The target was the transposase IS66 central domain-containing protein from Hyphomicrobiales.

Target sequence: MHGPFEARFVDALKARKKGGGPPEQALRFFEQLYRVERQARNEKPDKGETRDHCIRRFRQQHSVPILNALKAWLDDIAPKVLPDSKLGDAVSYTLNQWDI

Starting minibinder sequence: NLEEIAKKLDETMKELEAAKIEYLKYAKKVDDIKAAKKKLDEDEAEATYAALFLKILMLMRRRYKLLKAEAIADQ

This is the structural model for those sequences.
Amino acid sequence: MHGPFEARFVDALKARKKGGGPPEQALRFFEQLYRVERQARNEKPDKGETRDHCIRRFRQQHSVPILNALKAWLDDIAPKVLPDSKLGDAVSYTLNQWDI
Amino acid sequence: NLEEIAKKLDETMKELEAAKIEYLKYAKKVDDIKAAKKKLDEDEAEATYAALFLKILMLMRRRYKLLKAEAIADQ
């Protein structure tokens, strides 16, 4: 987490007792997406490729699989870890909205 | 006189006992109020924690949708 919003989110996590819960795993997915954004801007365009197309190509190659992994993780934890909780409600809502 | 002094000493012991009882009653009241406030503070933190989790998830979902749209536009 590297922006002001991400810093506030990390601070909120640190204010809680340590432990690897669902929000901490969501933070790890977000960190991966953030890292891809930095790498995309440093990737050298292929011959004849624009900078913008190179960034879009890099996002498709690296960010989409991360987001597919996030979806798979949400599917896995929804029935197992968070029944009838505020965190479980967040997972279920996100899954219900995922394709809309 | 010595008899009057003894009576007054006995009266002060009774007054001290009454004051002790009153003190303990208010000490319990203070403890109960502190426990209720701590519970409310904990509930608020949990709600905020869950709201931030949802916000992060929905932002990542939005990024997924935008990346799908980008792939289509690039075709």

All structures and outcomes here were computed from models of the complex, and none was measured.

## Variant 1: L57Y

L57, on the binder's second helix, rested against target L74 and T94. Once L57Y was made, the binder was predicted to grip the target more loosely than the template (the best design so far, here the starting sequence). The variant could not be placed reliably. A rigid ring with a polar tip may have been too much for a site that accommodated leucine.

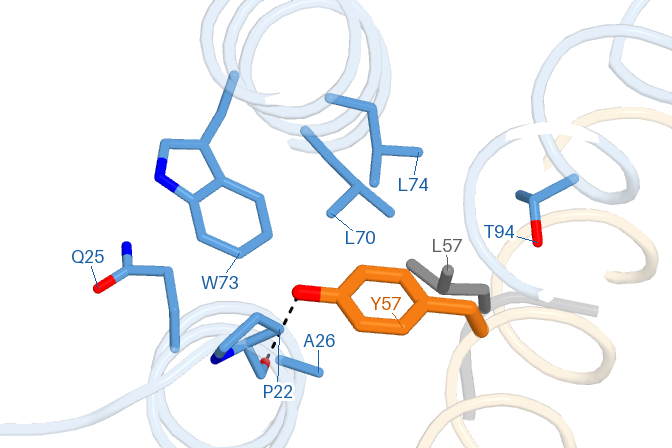
L57Y near target L70, W73, L74 and T94, with the old side chain gray, the new one orange and target residues blue. In every panel, a dashed line is a polar contact in that particular model; the text follows the consensus of the predictions, so the two can differ.

## Variant 2: F53Y

Binder F53 sat among target P22, P23, A26, L87, A90 and V91. According to the prediction, the F53Y variant bound worse than the template, and its position on the target was uncertain. Tyrosine adds only a hydroxyl, but this nonpolar pocket probably offered it neither room nor a hydrogen-bond partner.

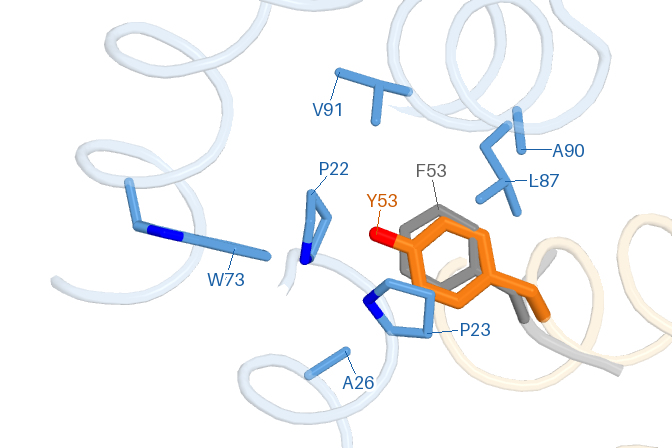
F53Y among target P22, P23, A26, W73, L87, A90 and V91.

## Variant 3: Y49I/K65L

On the second helix, binder Y49 touched target P23 and L87 and hydrogen-bonded to E24, while binder K65 hydrogen-bonded to the backbone of target D99 and I100. The Y49I/K65L variant was predicted to gain affinity and became the template. I49 kept only the contact with P23, and L65 leaned on D99. The lost hydrogen bonds were evidently dispensable, perhaps because water competes for such bonds, but neither substitution could be credited alone.

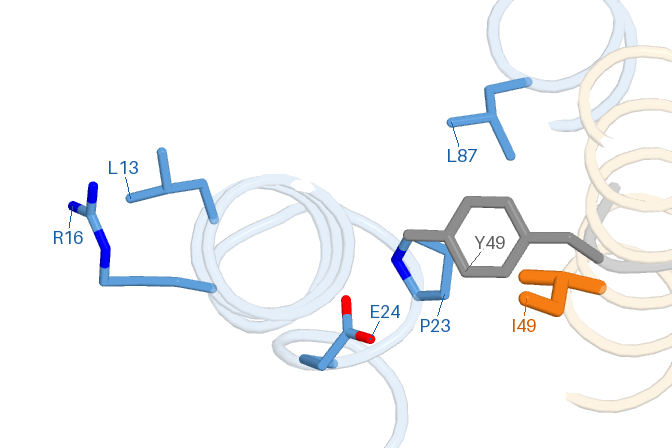
Y49I near target P23, E24 and L87.

## Variant 4: A50R

Binder A50 lay against target K86. As a result of A50R, predicted affinity was lost. R50 reached target K86 and L87, and the first helix picked up contacts with target F9 and L13, but binder A47 left K86. Putting a long, positive side chain beside a lysine likely cost more than the added contacts returned.

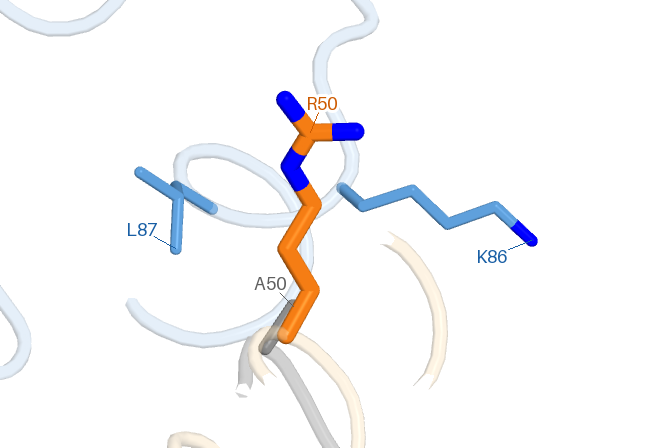
A50R beside target K86 and L87.

## Variant 5: E15K

E15, on the binder's first helix, had no lasting contact with the target. With E15K, the binder was expected to grip more tightly than the template, and the substitution was carried forward. K15 also stayed clear of the target, although binder E46 now nestled against target R16. The contacts did not readily explain the gain; the charge reversal may have acted indirectly.

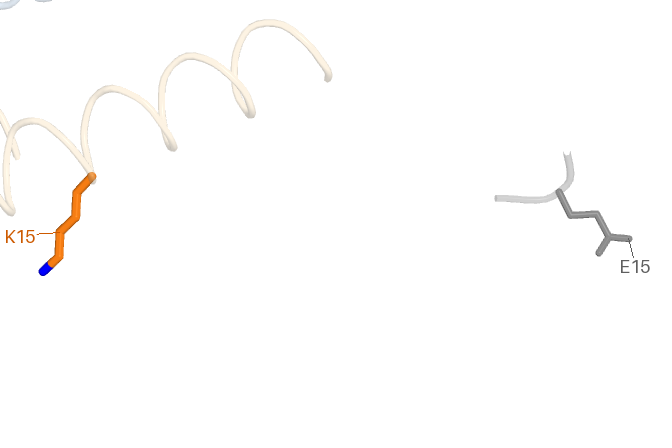
E15K, with the old binder laid onto the new pose and no target residue close enough to draw.

## Variant 6: R63F

Binder R63 touched target E37 and L67 and formed a salt bridge with E37, despite lying near the like-charged R59. In the prediction, the R63F variant bound worse than the template. F63 met target L33 and E37, while binder E46 and I49 lost packing against target R16 and P23, respectively. Phenylalanine cannot pair with a carboxylate, so the salt bridge was probably worth the nearby repulsion.

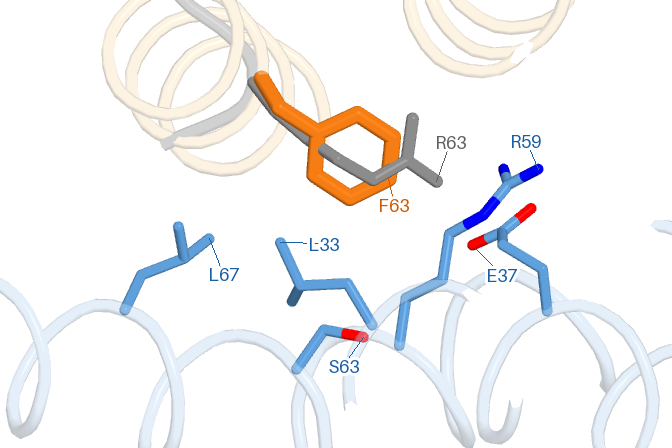
R63F near target L33, E37, R59 and L67.

## Variant 7: E46Y/D74W

Binder E46 and D74, far apart on the second helix, formed salt bridges with target R16 and R56, respectively. The E46Y/D74W variant was predicted to lose much of its affinity, and no dependable binding mode emerged. Trading acids for bulky aromatics removed both charge pairs, though either substitution could have dominated.

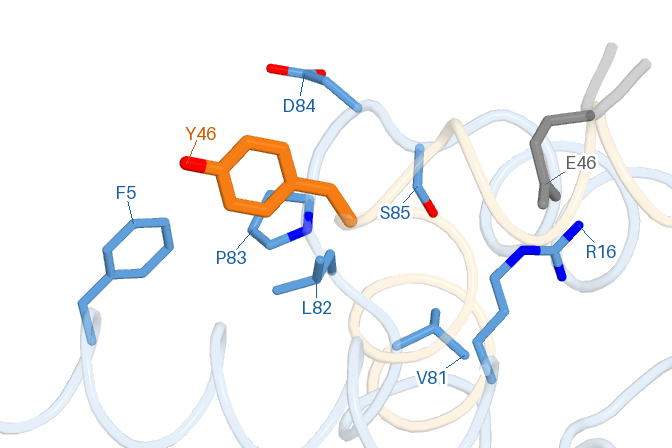
E46Y near target F5, R16 and P83, with the variant laid onto the template's pose.

## Variant 8: R61P

Binder R61 lay along target Q97 and W98 and hydrogen-bonded to the backbone of Q97 and I100. With R61P, computed affinity fell sharply, and the binder could not be positioned with confidence. Proline cannot donate those hydrogen bonds, and it probably also distorted the helix carrying most of the interface.

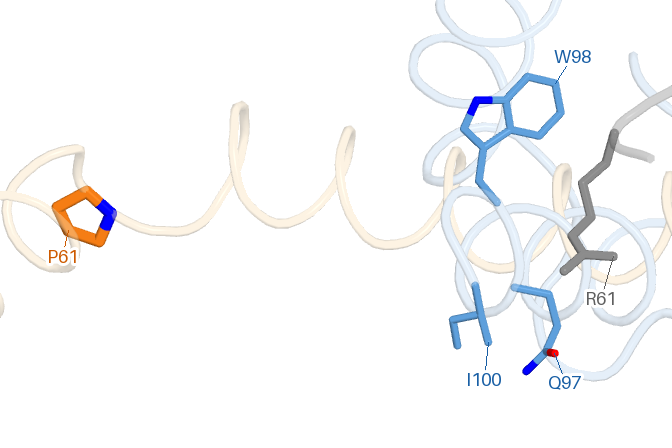
R61P near target Q97, W98 and I100, with the variant laid onto the template's pose.

## Variant 9: F53S

In this template, binder F53 touched target W73 as well as its earlier pocket partners. Once F53S was made, the modelled grip was far looser than the template's, with no trustworthy placement. Small, polar serine presumably left the pocket empty. Together with F53Y, this suggested a need for both the size and the nonpolar character of phenylalanine.

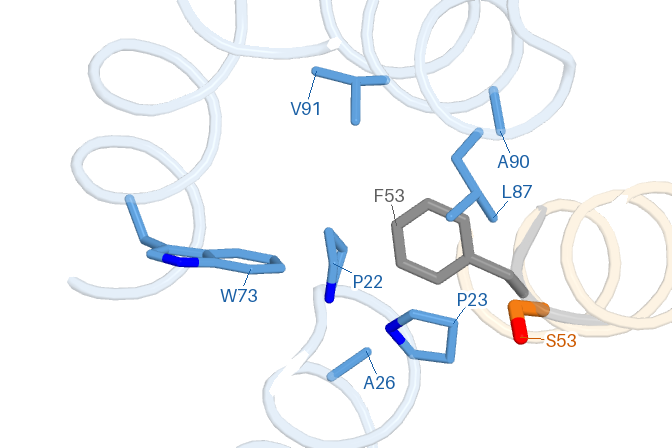
F53S among target P23, A26, W73, L87 and V91, with the variant laid onto the template's pose.

## Variant 10: L65Q

Binder L65 rested on target D99. According to the prediction, the L65Q variant bound about as well as the template, which was retained. Q65 hydrogen-bonded to the backbone of target W98, while binder K68 lost its salt bridge with D99. These changes may have offset each other, and the position did not appear to require a hydrophobic residue.

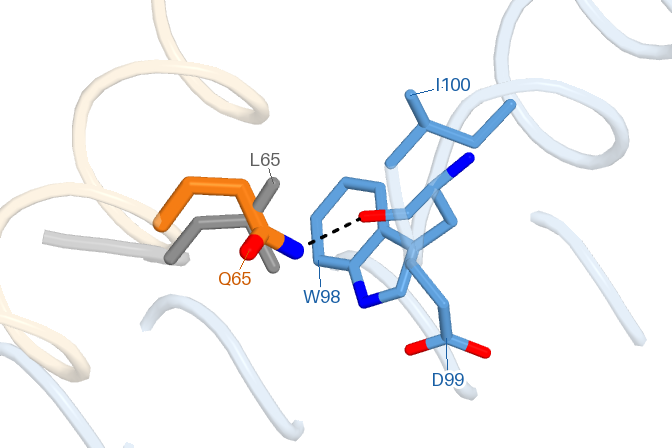
L65Q beside target W98, D99 and I100.

## Variant 11: A47Y

Binder A47, on the second helix, touched target K86. The A47Y variant was expected to keep roughly the template's affinity and was not carried forward. Y47 still touched only K86, although binder I56 gained contacts with target L27 and F30. The ring probably remained largely exposed, with no pocket to reward its bulk.

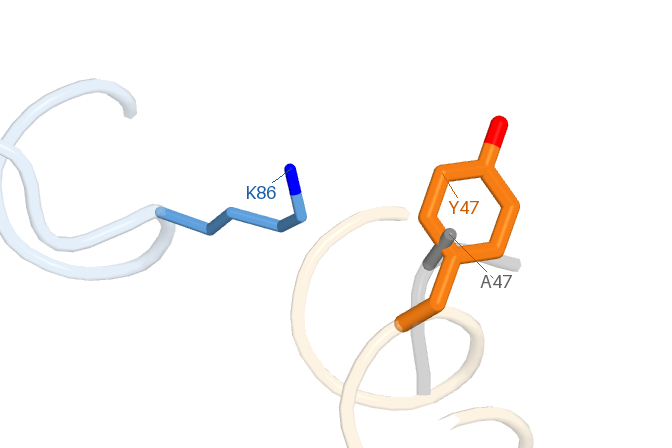
A47Y beside target K86.

## Variant 12: M13L/I33A

Binder M13 and I33, both on the first helix, made no consistent target contacts. As a result of M13L/I33A, predicted affinity rose greatly, and this variant became the template. L13 settled against target F30 and Y34, whereas A33 remained off the interface. Binder I56 gained target L27, and binder E46 lost its salt bridge with target R16. Leucine against aromatic rings offered a plausible hydrophobic gain, but its share could not be separated from that of I33A.

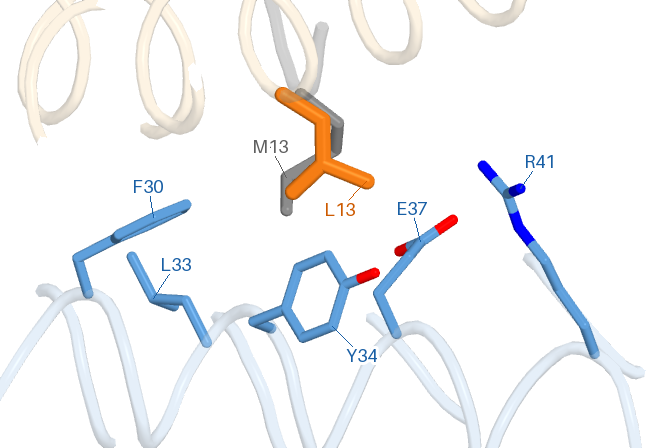
M13L near target F30, L33, Y34 and E37.

## Variant 13: L65F/A71R

Binder L65 touched target D99, and binder A71, further along the same helix, grazed target Q60. With L65F/A71R, the binder was predicted to grip far more loosely than the template. F65 only brushed target I100, R71 lay against Q60, and binder K68 lost its bridge to D99. L65Q had lost that bridge without evident cost, so a poor fit of either larger side chain seemed more likely.

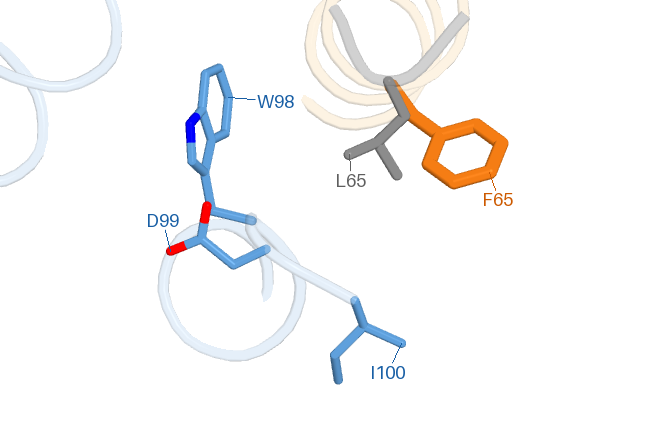
L65F near target W98, D99 and I100.

## Variant 14: K20A

Binder K20, on the first helix, lay across target L27, F30 and E31 and formed a salt bridge with E31. The K20A variant was computed to bind much like the template, which stayed in place. A20 touched target F9 and F30, while binder E17, I21 and L24 gained contacts with target Y34, F5 and F9, respectively. These may have compensated for the lost charge pair.

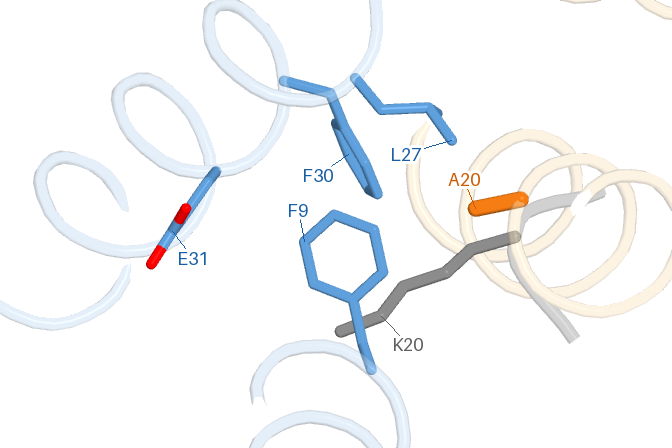
K20A near target F9, L27, F30 and E31.

## Variant 15: L2E/L67I

Binder L2, at the start of the first helix, touched target R56. Binder L67 lay against target R59, S63 and V64, with a backbone hydrogen bond to Q60. The L2E/L67I variant was predicted to lose a great deal of affinity. E2 hardly reached R56, and I67 kept R59 and Q60 but lost S63 and V64. Isoleucine branches close to the backbone and may have fitted poorly, but L2E could also have been responsible.

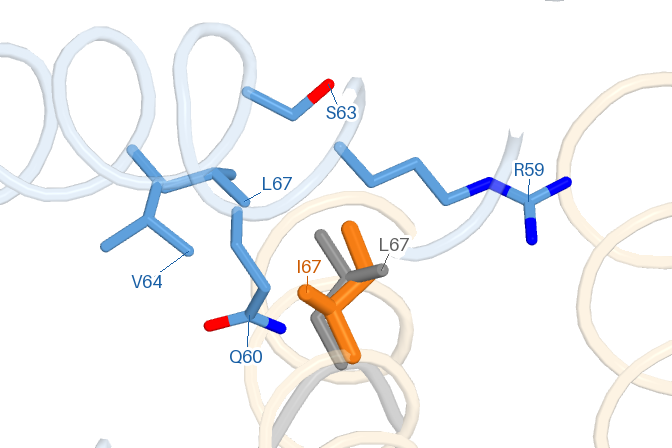
L67I near target R59, Q60, S63 and V64.

## Variant 16: L13V

Binder L13 bridged target F30 and Y34. L13V brought a large loss of predicted affinity. V13 touched only Y34, and binder D10 lost its salt bridge with target R41; new contacts from binder A27 and D31 to target R16 did not make up the difference. Valine was probably too short to span both rings, and it also favors helices less than leucine does.

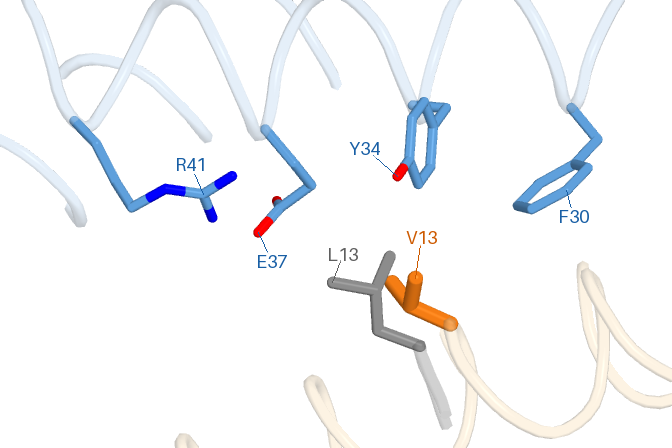
L13V near target F30, Y34, E37 and R41.

## Variant 17: F53I/E70A

Binder F53 filled its nonpolar pocket, while binder E70 touched target R56 and formed a salt bridge with R59. Once F53I/E70A was made, the expected grip was far looser than the template's, and the binding mode was unresolved. Isoleucine may have filled the pocket poorly, consistent with the other substitutions there, but the removed salt bridge confounded that reading.

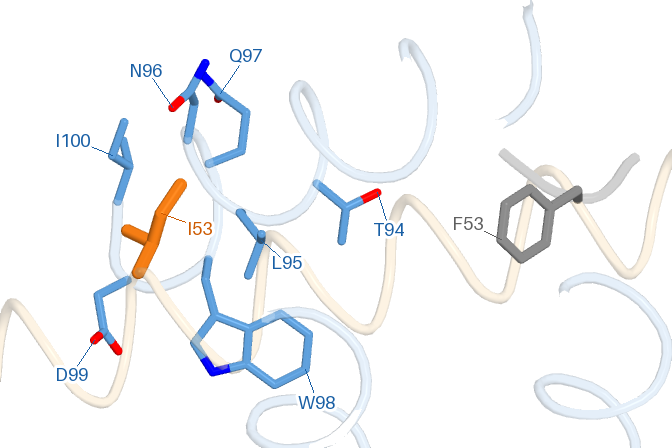
F53I with the variant laid onto the template's pose, showing target T94, Q97, W98 and I100.

## Variant 18: L2E/R61K

Binder L2 rested on target R56, and binder R61 lay along target Q97 and W98, bonding to the backbone of Q97 and I100. According to the prediction, the L2E/R61K variant bound far worse than the template. E2 formed a salt bridge with R56, but K61 lost the bond to I100, and binder D10 and K68 lost their bridges to target R41 and D99. Lysine may not replace arginine's broad hydrogen-bonding group. However, L2E appeared in both this variant and L2E/L67I, so it remained a suspect.

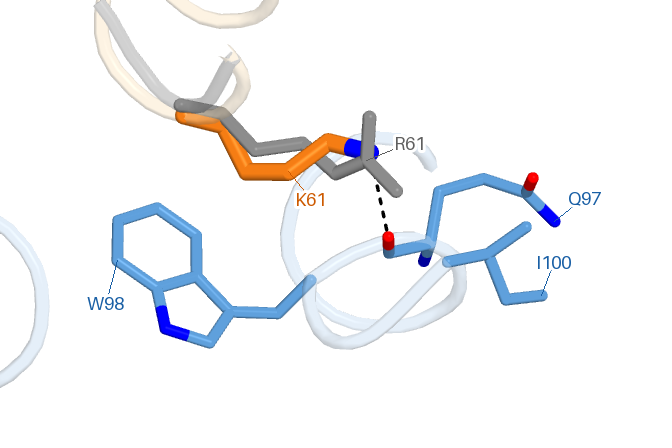
L2E/R61K at position 61, beside target Q97, W98 and I100.

## What the predictions favor

The best design was variant 12, carrying M13L/E15K/I33A/Y49I/K65L. Its interface was modelled with confidence, and it was predicted to bind far better than the starting design.

Final sequence: NLEEIAKKLDETLKKLEAAKIEYLKYAKKVDDAKAAKKKLDEDEAEATIAALFLKILMLMRRRYLLLKAEAIADQ

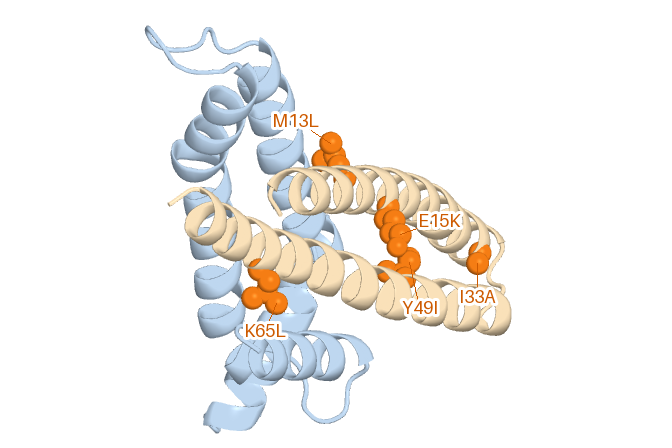
The final complex, with the target pale blue, the binder pale orange and side chains that differ from the start shown as orange spheres.

The predictions favored a closely fitted hydrophobic core on the binder's second helix: phenylalanine at 53 in the pocket around target A26, L87 and V91, and leucine at 57 against target L74 and T94. Binder L54, M58, M60 and Y64 extended this surface but were never varied. On the first helix, leucine at 13 suited target F30 and Y34.

Around this core, the models favored arginine at binder 63 opposite target E37. Less certainly, they favored R61 against the target's C-terminal backbone, leucines at binder 2 and 67, and acids at 70 and 74 facing target R59 and R56. Binder positions 20, 47 and 65 tolerated some change. The predictions argued against tyrosine at 53 or 57, small side chains at 13 or 53, arginine at 50 beside target K86, and proline within the binding helix.